# Side-chain preferences of a minibinder against an intradiol dioxygenase domain

The chemical problem at this site is to cover nonpolar side chains while accommodating the charges and backbone polar groups scattered among them, on a surface built from loops, strands and helices. The target is an intradiol ring-cleavage dioxygenase domain-containing protein from Rhodospirillales. All structures and binding outcomes here are computed by a model, and none is measured.

Target sequence: MSETADLNPILARRTPDQILGPFFPVTQAPDTSGDLTRGGRAQGTILYLSGRVTNLAGEAVAGARMEIWQANAHGKYLHPNDDNSAPIDPNFAGFALIFTGSDGSYAIKTVRPKAYPTSPTTVRPAHIHFRVTGAFEQFVTQMYFQGDPWNDQDPFLQSARRKEALIVDPHPAPPPAEPGAEAASFDIVLVRG

Starting minibinder: QYYRLFSLDEIKKFVKHMIEHGFKLSDEENDFVREMLQHLEQYGDITDDDYDKAIDIFNKHYP

The starting binder lays its N-terminal loop, first helix and C-terminal end against the target. Each candidate is compared with the reference, the best design up to that point.

## 1. R4->M/N59->T

R4->M/N59->T is expected to reduce affinity. The binder's N-terminal loop loses its salt bridge from R4 to target D6. In the third helix, T59 only rests against target L20 and G21, whose backbone N59 hydrogen-bonds. The pose also shifts, and either polar loss could be responsible.

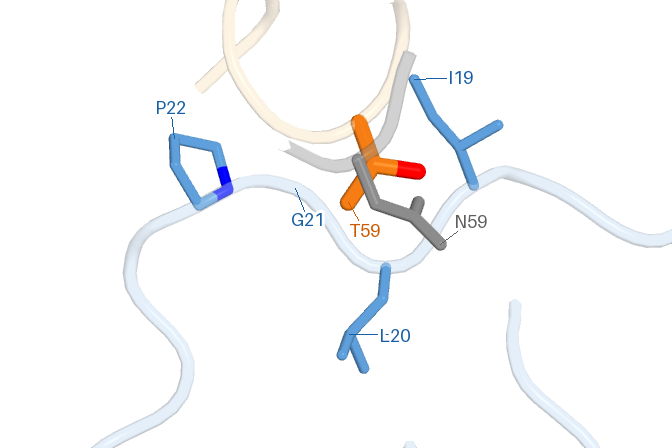
N59->T near target L20 and G21, with the old side chain gray, the new orange and target residues blue. Dashes in these pictures mark polar contacts in a single prediction; the text counts only contacts that most of the models share.

## 2. L5->P

L5->P scores level with the reference. Proline preserves this loop position's contact with target D17, while the pose shifts and binder Y3 gains a hydrogen bond to the same aspartate, to no net benefit.

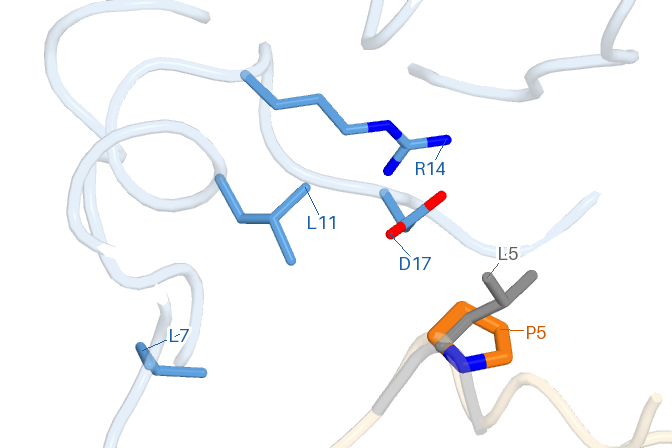
L5->P near target R14 and D17.

## 3. E10->Q

E10->Q is expected to be a stronger binder and becomes the reference. This first-helix position still lies against target S159 but now also hydrogen-bonds to its backbone. An amide can donate to a carbonyl where a carboxylate cannot, which plausibly explains the gain.

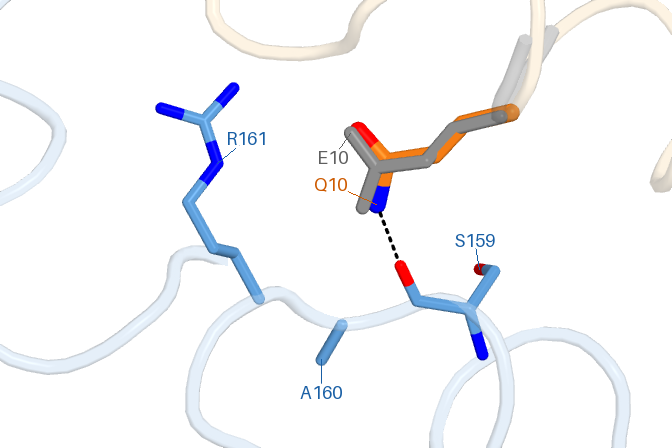
E10->Q near target S159 and A160.

## 4. L8->F

L8->F leaves predicted affinity essentially unchanged. In the first helix, L8 has no persistent partner, whereas F8 meets target D6 and forms a backbone hydrogen bond with it. That bond needs no aromatic ring, and the reference keeps leucine.

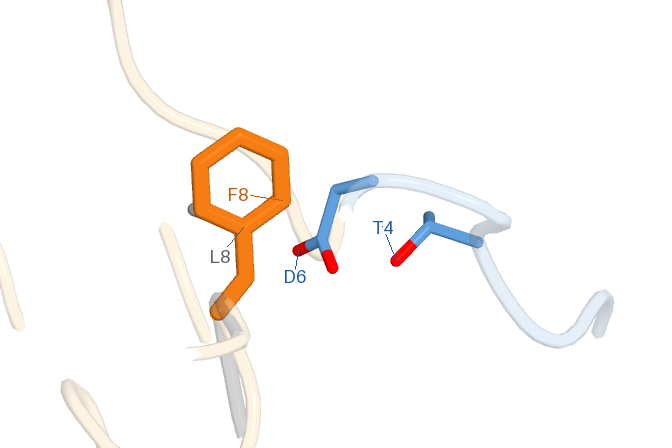
L8->F near target T4 and D6.

## 5. H17->R

H17->R is predicted to destabilize the complex severely. The first helix's H17 sits against target P155, but with arginine the model cannot place the binder reliably. A long, charged chain is probably a poor substitute for a compact ring beside proline.

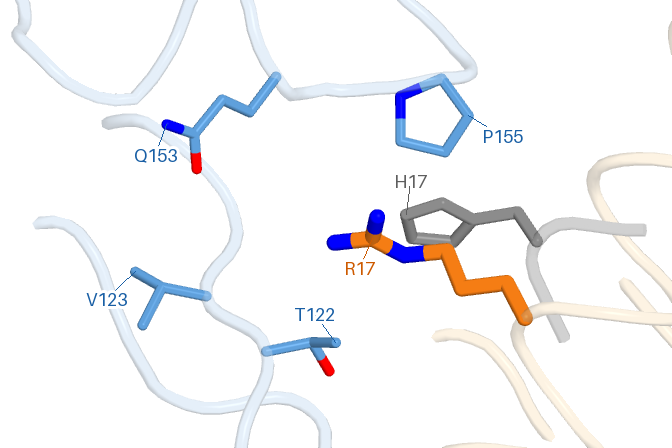
H17->R near target T122 and P155.

## 6. F23->L/Y62->L

F23->L/Y62->L scores about the same as the reference. Binder loop residue 23 now only grazes target T118 and S119. Near the binder's C-terminus, L62 gives up tyrosine's contacts with target T118, R124 and P155, keeps F156 and adds I19. Either both rings are dispensable or the effects cancel.

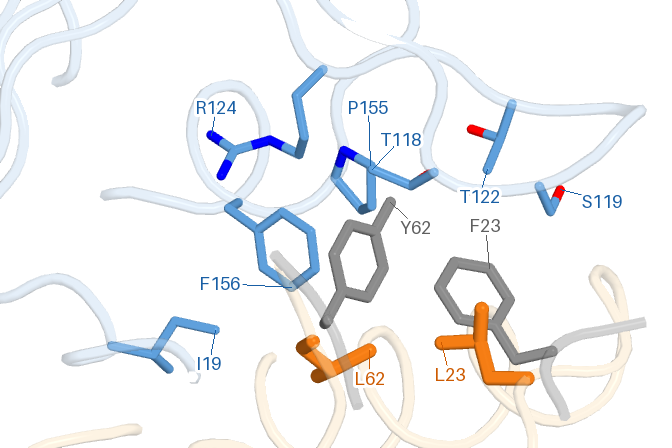
F23->L/Y62->L near target I19, T118, S119 and F156.

## 7. R4->Q/L8->K

R4->Q/L8->K is predicted to be neutral. In this reference binder R4 merely brushes target L7 and L11, as does glutamine. Binder K8 meets target D6 much as F8 does, with a backbone hydrogen bond and no salt bridge, suggesting little side-chain preference there.

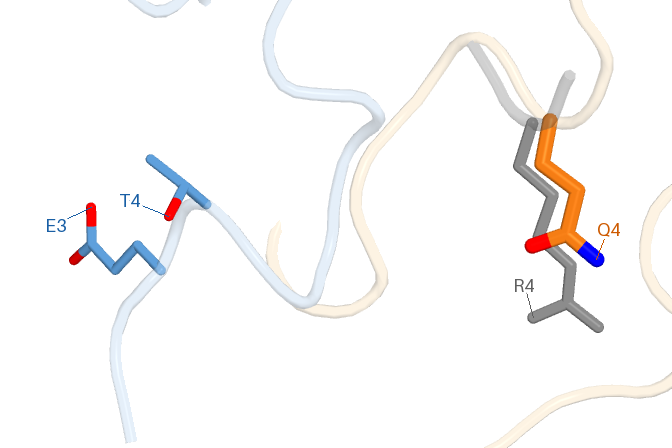
R4->Q near target E3 and T4.

## 8. D9->E

D9->E makes little difference to expected affinity. The longer first-helix side chain reaches target E3, whereas aspartate has no lasting contact in this reference. Bringing two acids together presumably offers little.

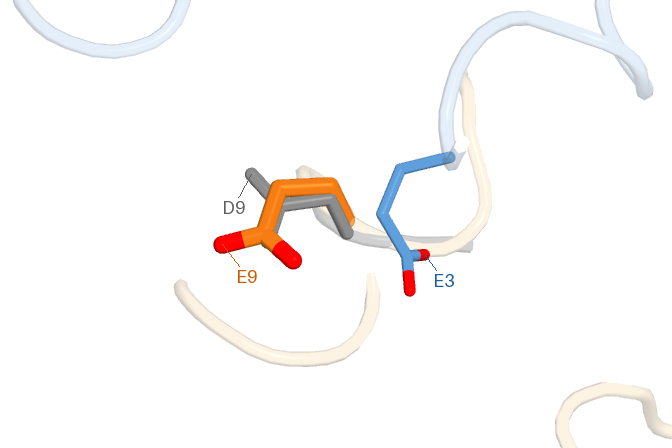
D9->E near target E3.

## 9. L5->S

With L5->S, the candidate scores alongside the reference. Serine maintains the binder's contact with target D17 and adds a hydrogen bond. Such a bond may only replace one to water, and the mutation is not retained.

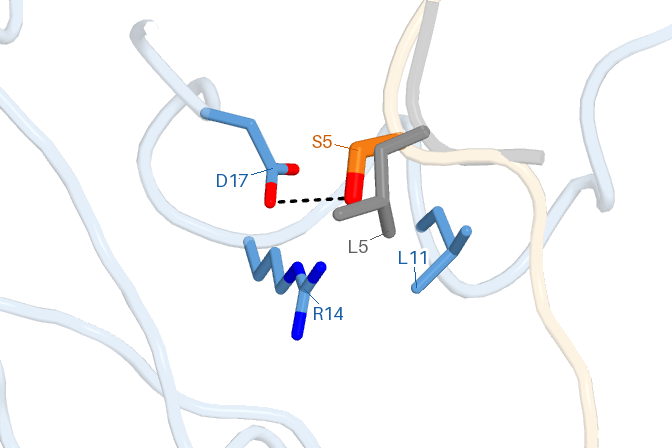
L5->S near target R14 and D17.

## 10. R4->Q/F6->S

R4->Q/F6->S is expected to be a much weaker binder, with no dependable docking geometry. In the reference, binder loop residue F6 covers target D17, Q18 and I19, a span too broad for serine. Since R4->Q is tolerated in candidate 7, losing the ring is the likelier cause.

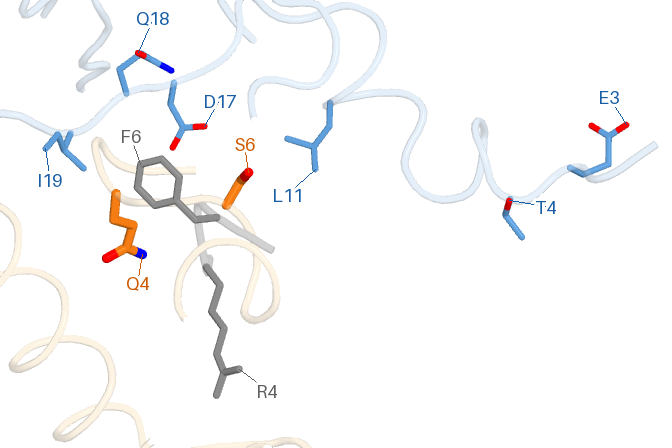
R4->Q/F6->S near target D17, Q18 and I19.

## 11. F32->I/Y62->V

F32->I/Y62->V is expected to enhance affinity, and both mutations join Q10 in the new reference. Binder position 32, in the second helix, has no regular target contact before or after. V62 trades tyrosine's wider footprint for target I19 and F156, a nonpolar pair suited to a small aliphatic group. Binder H17 gains target T122 and F156, although Q10 loses its hydrogen bond.

L62 reaches the same pair in candidate 6 without a net gain, so these contacts alone do not explain the result, and neither mutation can take sole credit.

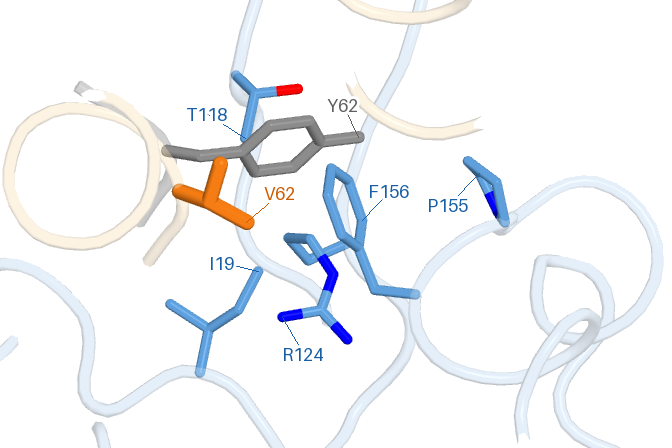
Y62->V near target I19, R124 and F156.

## 12. H21->N

H21->N neither stabilizes nor destabilizes the modelled complex appreciably. At this first-helix position, asparagine reproduces histidine's backbone hydrogen bond with target S119, its hydrogen bond to T121 and its contact with T122. An amide apparently serves as well as the ring.

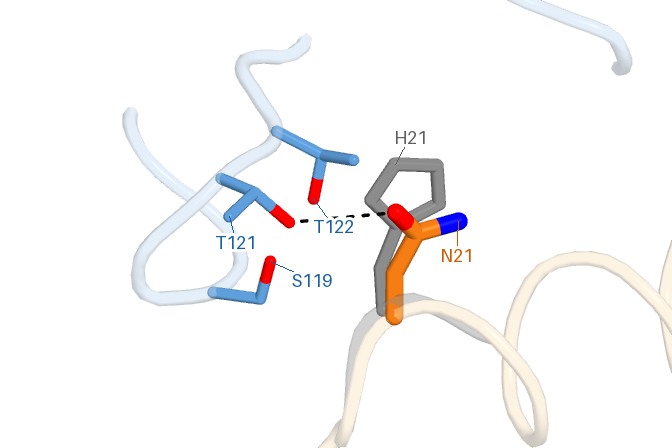
H21->N near target S119, T121 and T122.

## 13. K13->R/H17->K

K13->R/H17->K scores far below the reference. The pose shifts, and binder position 13, in the first helix, loses its faint contact with target P155 and S159. Binder K17 abandons target T122, P155 and F156 and only skims Q153. The parallel with candidate 5 implicates the long cation at 17, though R13 may contribute.

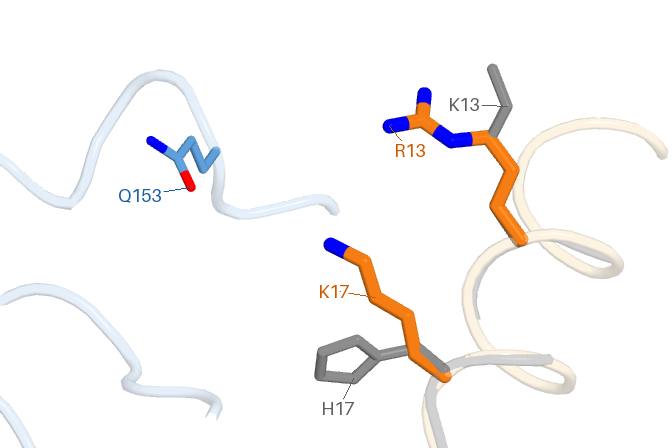
K13->R/H17->K near target Q153, with the old binder laid onto the new pose.

## 14. M18->L

M18->L has no clear effect on predicted affinity. Neither side chain at this first-helix position consistently engages the target, and a new contact between binder V62 and target R124 brings no evident advantage.

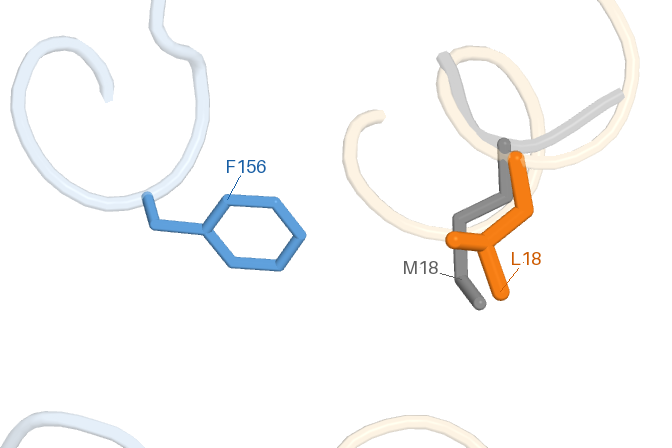
M18->L near target F156.

## 15. K13->I

K13->I scores on a par with the reference. Isoleucine, like lysine, only lightly touches target P155 and S159, so the binder's charge here seems unimportant. Binder Q10 recovers its hydrogen bond while binder F14 loses target P155.

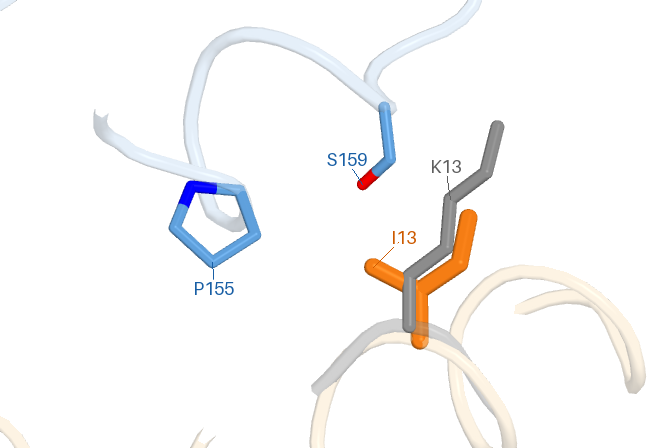
K13->I near target P155 and S159.

## 16. L8->H/N59->L

L8->H/N59->L is expected to reduce affinity sharply, and the binder's position becomes uncertain. In the reference, binder L8 meets target D6 and N59 hydrogen-bonds to the backbone of target L20, which a leucine side chain cannot do. Position 8 tolerates other replacements and candidate 1 also suffers without N59, so the missing amide is the main suspect.

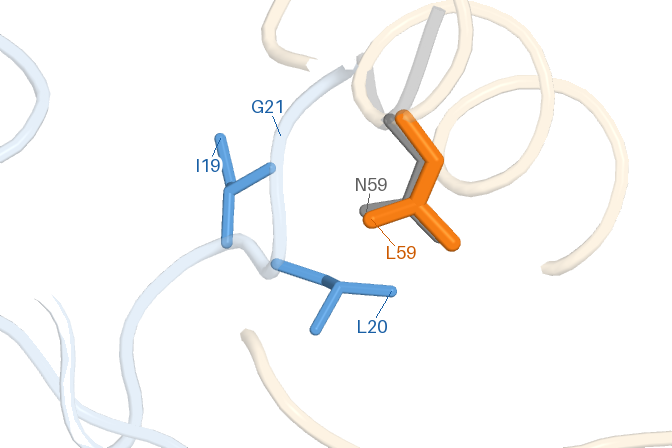
N59->L near target L20 and G21, with the variant laid onto the earlier design's pose.

## 17. F14->P/H17->N

F14->P/H17->N is predicted to be a far weaker binder and yields no trustworthy arrangement. It removes both first-helix rings that cover target P155 and F156, including F14, which also reaches target I19. Proline may distort the helix as well, but these effects cannot be separated.

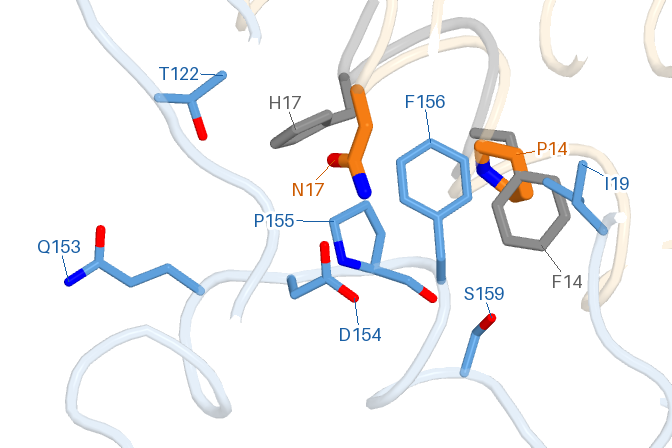
F14->P/H17->N near target I19, P155 and F156, with the variant laid onto the earlier design's pose.

## 18. L5->S/F14->V

L5->S/F14->V scores below the reference. Binder S5 again hydrogen-bonds to target D17, while V14 retains target P155 and F156 but no longer reaches I19. Because L5->S alone is neutral on an earlier reference, the smaller side chain at 14 probably accounts for the decline.

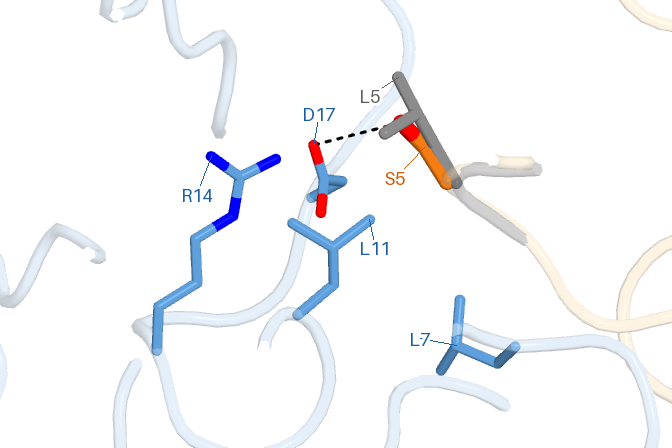
L5->S near target R14 and D17.

## What the target asks of a binder

The best design is candidate 11, carrying E10->Q/F32->I/Y62->V. It scores far above the starting design, with a confidently predicted interface.

Final sequence: QYYRLFSLDQIKKFVKHMIEHGFKLSDEENDIVREMLQHLEQYGDITDDDYDKAIDIFNKHVP

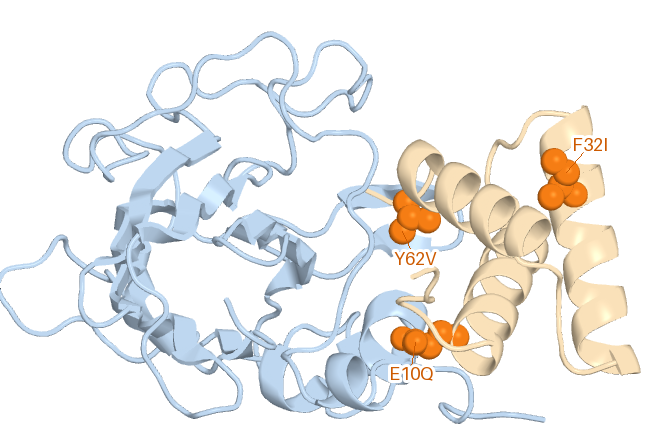
The final complex, with the target pale blue, the binder pale orange and side chains that differ from the start as orange spheres.

The predictions favor nonpolar cover over target I19, P155 and F156. Binder F6 and F14 appear to need large rings, and H17 is best kept. V62, introduced together with I32, shows that a small aliphatic group fits position 62. Binder F58 also meets target I19, and the binder's terminal P63 makes backbone hydrogen bonds with target R124 and H127, but neither position is tested.

Around this patch, the model prefers neutral hydrogen-bonding groups on the binder: glutamine at 10 beside target S159, histidine or asparagine at 21 beside target T121, and asparagine at 59 against the backbone of target L20. Binder positions 5, 8, 9, 13 and 18 accept some variation without gain. The predictions argue against long cations at 17, small residues at 6 or 14, and loss of the amide at 59, although only arginine at 17 is tested in isolation.